# Changes to a minibinder against glutamine synthetase

The target is bacterial glutamine synthetase.

Target sequence: MIVEIGERIATIKNAVDDMVDTRRQVNKIEHEYEKAVAYHDKVLPYFDIIRYNTDKLEMIIDDEMWTLPKYRELLFIR

Starting binder sequence: PSEEEKLRYKAAAARIIIMAAEAQAPGKTEEIQEFKDVLEEGVENGDKDALASLINEVNDFIDEVEAQ

The two are predicted to dock like this:
């Protein structure tokens, strides 16, 4: 669980770094339609990786919060 | 490619570059929301010039943040 959290964070960080490099390359394309296609085909997939790993990380955090009765009880105090 | 397809790709490109701004400038919430509002209006109106300007504006914004 702690190892998975670290692995998900590292995957997110690497995907962001790769997205930044790719955005800079795509931004150099002069033809506007070709540039727009390149954003879609090359940059967008990195955001799928980021979203998937962020969603998994949030699920891990939520599960740990729910296994602590103190936190569950506080969430239902209304 | 059709004019409708060109518009869709331009809108998608604007959305993607705004996502890049979110990743690279997470503390700039108000500026990013303004970009999103301009995107929605440009898409609603089919305004290709507004979308092209938005793409350039967001890229310039990111470049300024990176220079910091």
């Amino acid at each position: 669980m702690i190892v998975e959290i670290g692995e998900r964070i590292a995957t997110i960080k690497n995907a962001v770094d790769d997205m930044v490099d790719t955005r800079r390359q795509v931004n150099k394309i002069e033809h506007e339609y070709e540039k727009a296609v390149a954003y879609h085909d090359k940059v967008l997939p990195y955001f799928d990786i980021i979203r998937y790993n962020t969603d998994k990380l949030e699920m891990i955090i939520d599960d740990e919060m729910w296994t602590l009765p103190k936190y569950r009880e506080l969430l239902f105090i209304r | 490619p059709s004019e409708e397809e060109k518009l869709r790709y331009k809108a998608a490109a604007a959305r993607i570059i705004i996502m890049a701004a979110e990743a690279q400038a997470p503390g700039k919430t108000e500026e990013i929301q303004e970009f999103k509002d301009v995107l929605e209006e440009g898409v609603e109106n089919g305004d290709k010039d507004a979308l092209a300007s938005l793409i350039n504006e967001v890229n310039d914004f990111i470049d300024e943040v990176e220079a910091q």

Every structure described here, and every rise, fall or tie in binding, is a computed estimate rather than a measurement.

## Step 1

What does Y9Q+I16K, in the binder's first helix, do to the starting design?

Computed binding goes down. Binder Y9 lies against target Y33, A36, V37 and H40, and binder I16 against target Y39, H40, V43 and L44. The variant cannot be placed reliably. Polar side chains probably suit this largely nonpolar surface poorly, though the two effects cannot be separated.

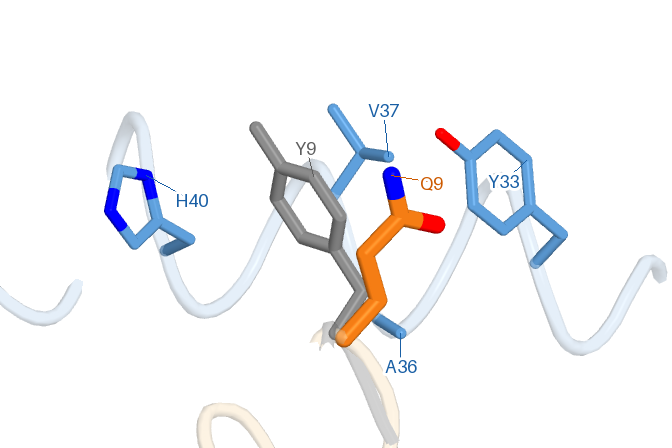
Y9Q overlaid on the earlier pose, with the old side chain gray, the new one orange, and target Y33, A36, V37 and H40 blue. In every panel, a dashed line is a polar contact in that particular model; some don't hold up in repeat predictions, and the text doesn't count them.

## Step 2

How does A13L, in the same helix, compare with the start?

It ranks worse. The methyl group of binder A13 rests on target A36 and Y39, and with leucine there is no dependable model of the complex. The helices likely approach too closely here for a larger side chain.

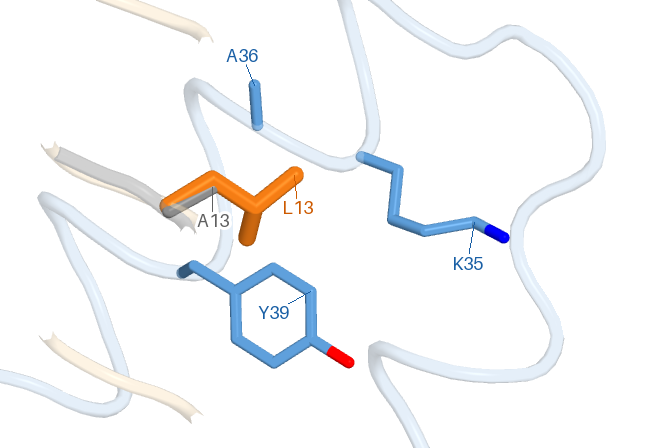
A13L overlaid on the earlier pose, beside target K35, A36 and Y39.

## Step 3

What follows from K6W+I62T, which alters the first and third helices?

The pair comes out behind in the prediction. Binder K6 originally touches target Y33, and binder I62 touches target R23, but the variant's placement is uncertain. Tryptophan adds bulk and threonine removes nonpolar surface, and either could be responsible.

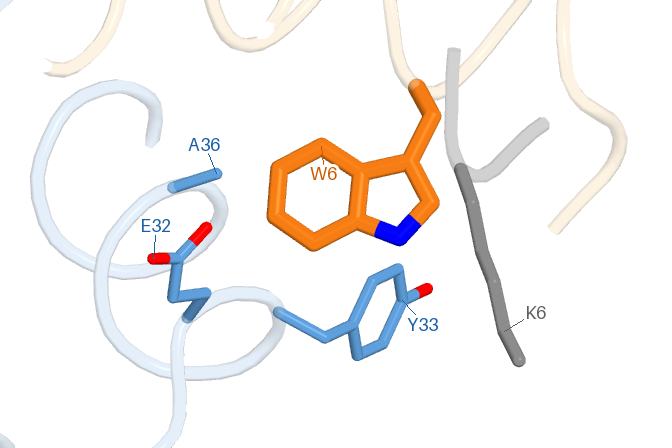
K6W with target E32, Y33 and A36.

## Step 4

Where does D63P+E66N, in the third helix, rank?

It ranks worse than the start. Binder D63 forms a salt bridge with target R23, and binder E66 with target R23 and R24. No trustworthy pose emerges for the variant. Both negative charges are gone, and proline may also distort the helix.

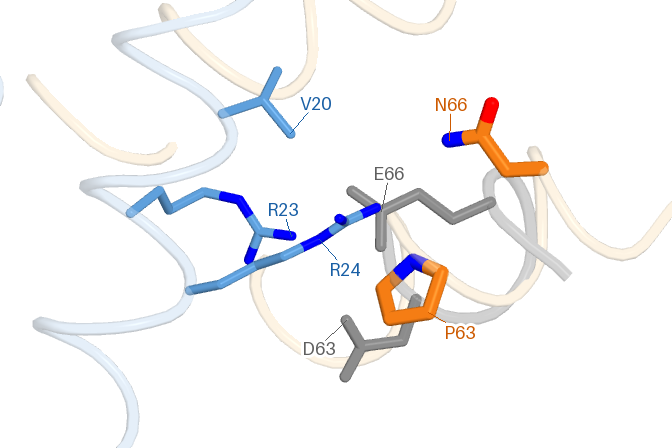
D63P+E66N overlaid on the earlier pose, near target V20, R23 and R24.

## Step 5

What is the effect of M19Q in the binder's first helix?

Computed binding stays about level, so the start remains the current lead. The methionine touches target L44 and F47, while glutamine keeps only F47. The contact with L44 from this position appears to matter little.

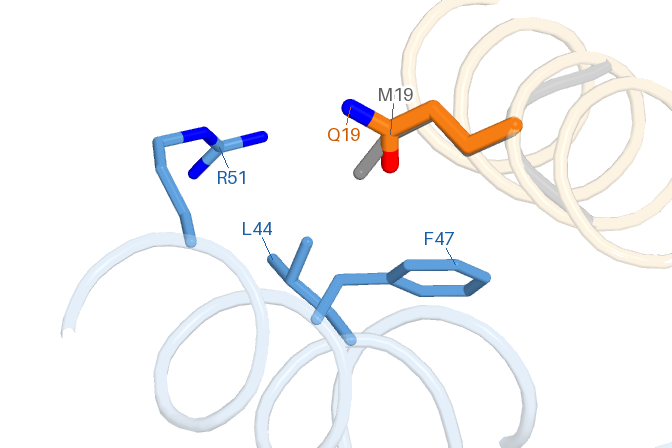
M19Q with target L44, F47 and R51.

## Step 6

How does I16V+A23L, both in the first helix, fare?

It comes out far ahead in the prediction and becomes the current lead. Binder A23 only grazes target M19 and F47, whereas L23 settles against F47. Binder V16 keeps target V43 and L44 but gives up Y39 and H40, and binder I55 now meets target Y39. Better nonpolar cover of F47 is a plausible cause, but neither change is tested alone.

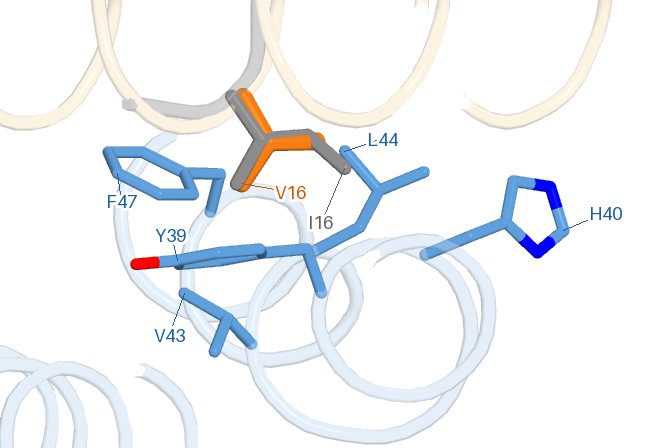
I16V with target Y39, H40, V43, L44 and F47.

## Step 7

With those changes carried forward, what does K6M+M19L do?

Computed binding goes down. Binder position 6 touches target Y33 before and after, and binder position 19 likewise stays on target F47. The contacts do not explain the drop.

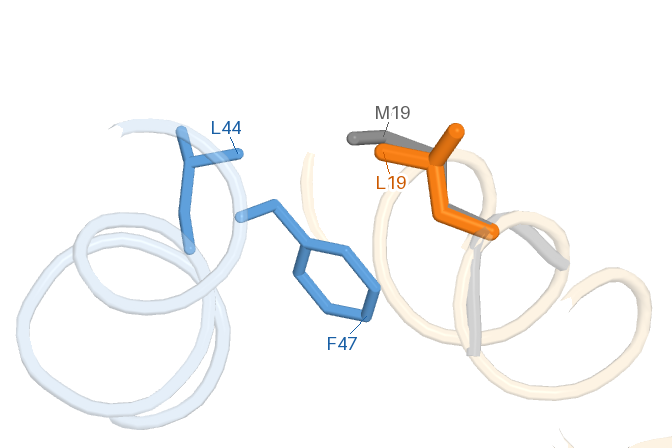
M19L with target L44 and F47.

## Step 8

What happens when L23R+D63R adds two arginines to the binder?

The variant ranks far worse and has no reliable pose. In the current lead, binder L23 covers target F47 and binder D63 pairs with target R23. One arginine would bring charge to a nonpolar patch, and the other would face a like charge, so both may contribute.

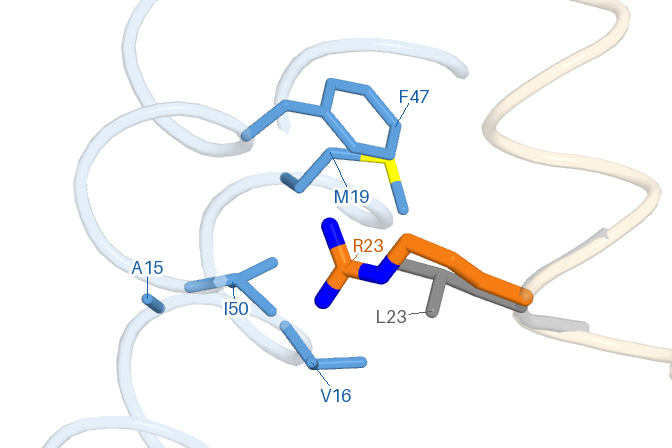
L23R overlaid on the earlier pose, near target V16, M19, F47 and I50.

## Step 9

How does N59R+D63E, in the third helix, compare with the current lead?

It falls far behind in the prediction. Binder N59 hydrogen bonds to target R23, N27 and Y39, next to the salt bridge between binder D63 and target R23. The variant cannot be positioned with confidence. Arginine may be too long for this polar network, and glutamate keeps the charge but shifts its reach.

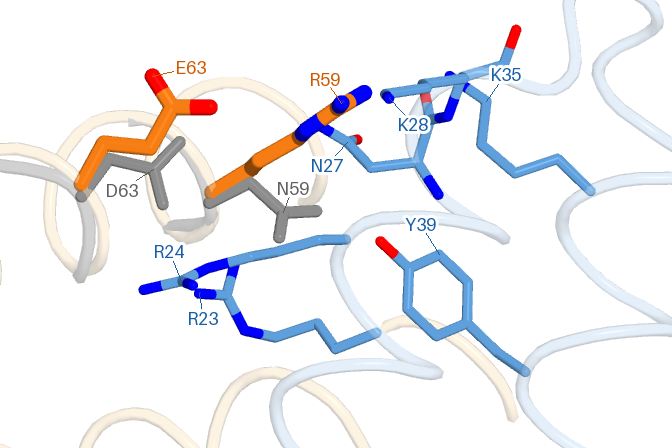
N59R+D63E overlaid on the earlier pose, near target R23, R24, N27 and Y39.

## Step 10

What does Y9Q+L23M do in the first helix?

Computed binding goes down sharply. Binder Q9 keeps target Y33 and V37 but loses A36 and H40. Binder M23 holds target F47 and adds target V16 and I50, while binder Q24 loses a hydrogen bond to target R23. As in step 1, the missing aromatic ring is a suspect, but it again comes with a second change.

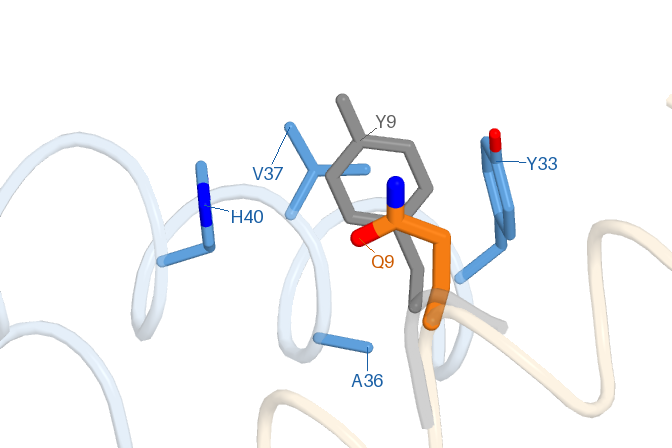
Y9Q with target Y33, A36, V37 and H40.

## Step 11

What comes of P1Y, in the loop at the binder's N terminus?

It ranks far worse. Tyrosine touches target Y33 just as proline does, but the hydrogen bond from binder E5 to that ring disappears. The larger residue may disturb how this end of the binder sits, although the lost bond alone need not explain so large a drop.

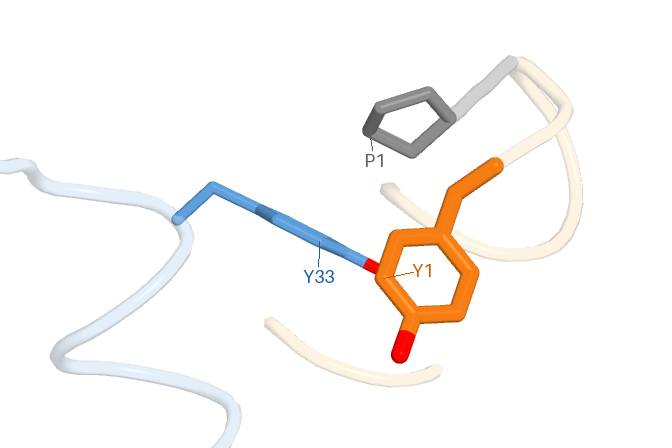
P1Y with target Y33.

## Step 12

How does K6F fare on its own?

The prediction puts it far behind. Binder F6 keeps the lysine's contact with target Y33 and also reaches target E32. A positive side chain may suit this acidic neighborhood better than a nonpolar one, which would also fit the variants carrying K6W and K6M.

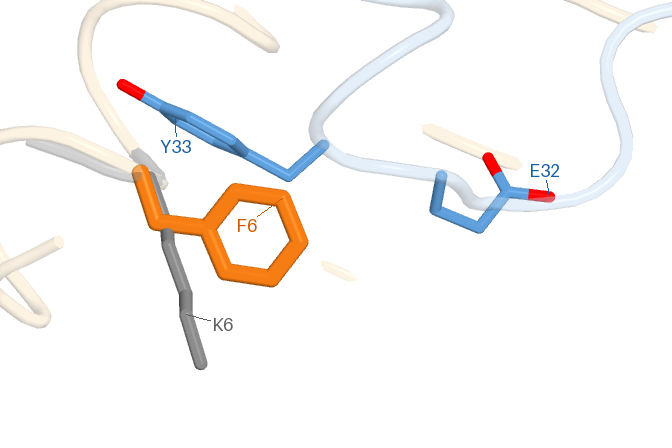
K6F with target E32 and Y33.

## Step 13

What is the result of Y9W+E66Y?

Computed binding goes down by a wide margin. Binder W9 keeps the tyrosine's partners and adds a hydrogen bond to target Y33. Binder Y66 merely brushes target R24, where glutamate forms salt bridges with both R23 and R24. Binder D63 picks up target R24, and binder Q24 leaves target V20. The lost charge is a likely cost, though tryptophan cannot be cleared.

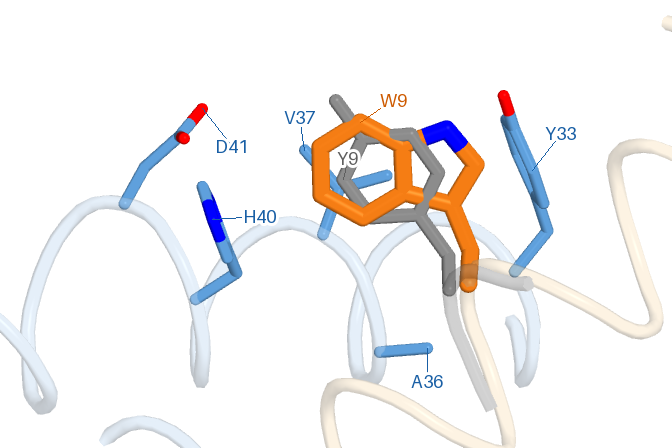
Y9W with target Y33, A36, V37, H40 and D41.

## Step 14

Where does V16I+I62L stand against the current lead?

It ranks better, and both changes are carried forward. Binder I16 regains target Y39 and H40 alongside V43 and L44, while binder L62 lies on target R23 as isoleucine does. Binder L23 gains target V16. Meanwhile binder K10 loses a salt bridge to target E32, and binder Q24 loses target V20 and R23. Fuller packing at position 16 may outweigh these losses, but L62 could share the credit.

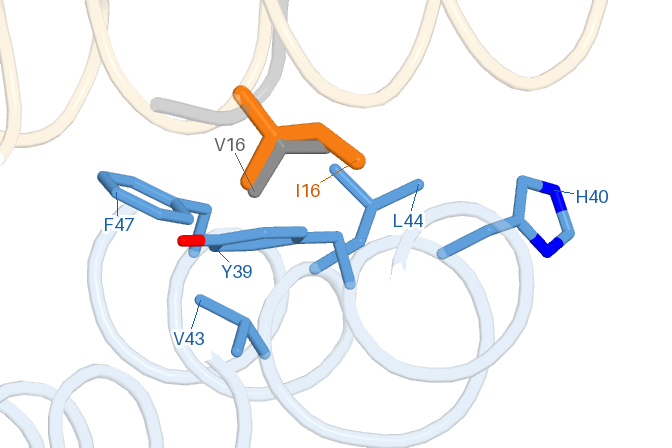
V16I with target Y39, H40, V43, L44 and F47.

## Step 15

What does I17V, one residue further along the first helix, do?

Computed binding goes up, making this the current lead. Binder I17 touches target R23 and Y39, whereas V17 touches only Y39, and binder M19 now reaches target L44. The shorter side chain perhaps relieves crowding and lets the helix seat more comfortably.

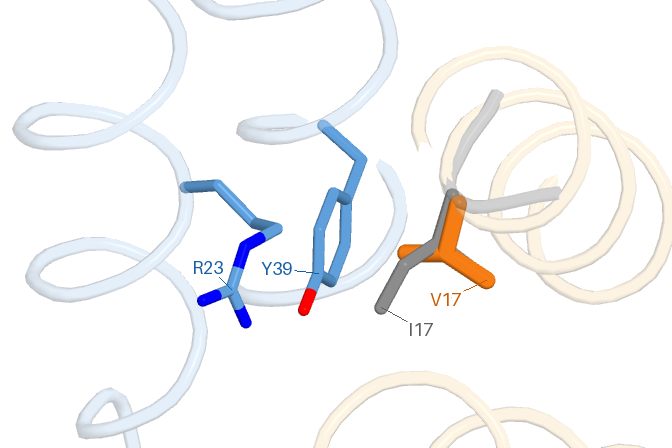
I17V with target R23 and Y39.

## Step 16

How does the first helix respond to K10R+L23K?

The variant comes out behind in the prediction. Binder K10 hardly reaches target E32 and A36, while R10 makes a salt bridge with E32. Binder K23 keeps the leucine's contacts with target F47 and I50. Binder Y9 gains target E32 and binder Q24 regains target V20 and R23, but binder P1 and E5 both leave target Y33. That loss, or a charge on the nonpolar patch, may outweigh the additions.

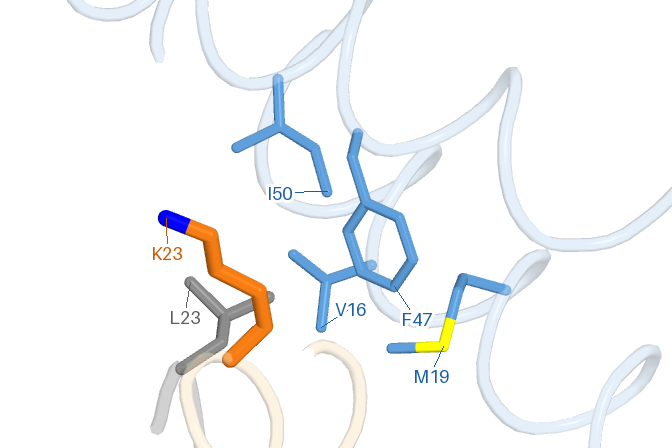
L23K with target V16, M19, F47 and I50.

## Step 17

What happens with A13K?

It ranks far worse. Binder A13 sits against target A36 and Y39, and the lysine variant yields no convincing arrangement. Together with A13L, this suggests that the site lacks room for a large side chain, charged or not.

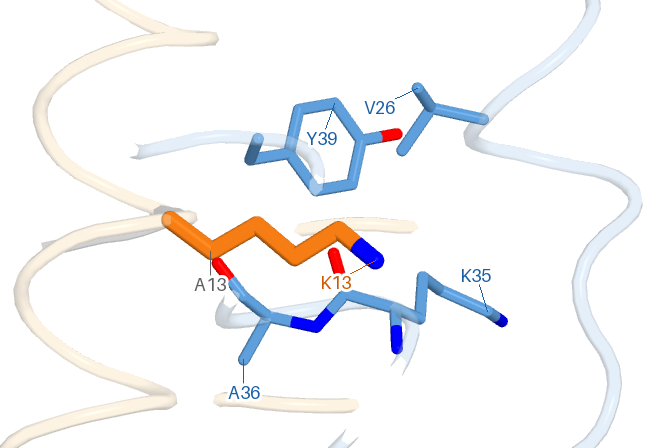
A13K overlaid on the earlier pose, near target V26, K35, A36 and Y39.

## Step 18

What is the effect of E5L, early in the first helix?

Computed binding is essentially unchanged, and the current lead keeps E5. Leucine still lies against target Y33 but cannot make the glutamate's hydrogen bond. That bond therefore seems dispensable, and is unlikely to account for step 11 by itself.

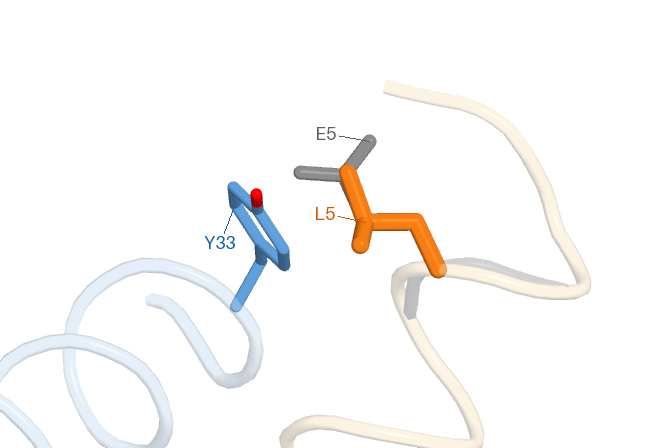
E5L with target Y33.

## What the target wants from a binder

The best design carries I17V+A23L+I62L and comes out far ahead of the start in the prediction, with a confidently modelled interface.

Final binder sequence: PSEEEKLRYKAAAARIVIMAAELQAPGKTEEIQEFKDVLEEGVENGDKDALASLINEVNDFLDEVEAQ

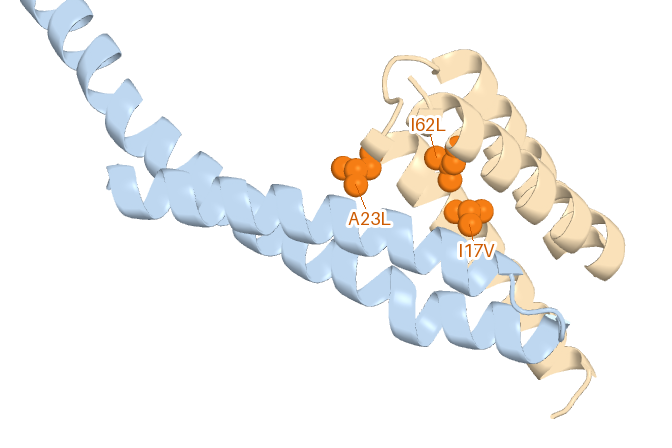
The final complex, with the target pale blue, the binder pale orange, and side chains that differ from the start as orange spheres.

Along the binder's first helix, the predictions favor a largely nonpolar face with carefully matched sizes. Binder Y9 spans target Y33, A36, V37 and H40, binder I16 covers target Y39, H40, V43 and L44, and binder L23 meets target F47 and I50. Beside target Y39, smaller residues rank better, with alanine at binder position 13 and valine at 17. Binder P1 and K6 are preferred at target Y33, while binder positions 5 and 19 tolerate leucine and glutamine respectively.

On the third helix, the predictions favor binder N59 for hydrogen bonds, L62 against target R23, and acidic D63 and E66 facing the target's arginines. These preferences, like those at binder positions 9, 16 and 23, rest on paired changes and are less certain.

The predictions most directly disfavor bulk at binder position 13, tyrosine at 1 and phenylalanine at 6. More tentatively, they argue against glutamine at 9, positive charge at 16 or 23, and removing the acids at 63 and 66.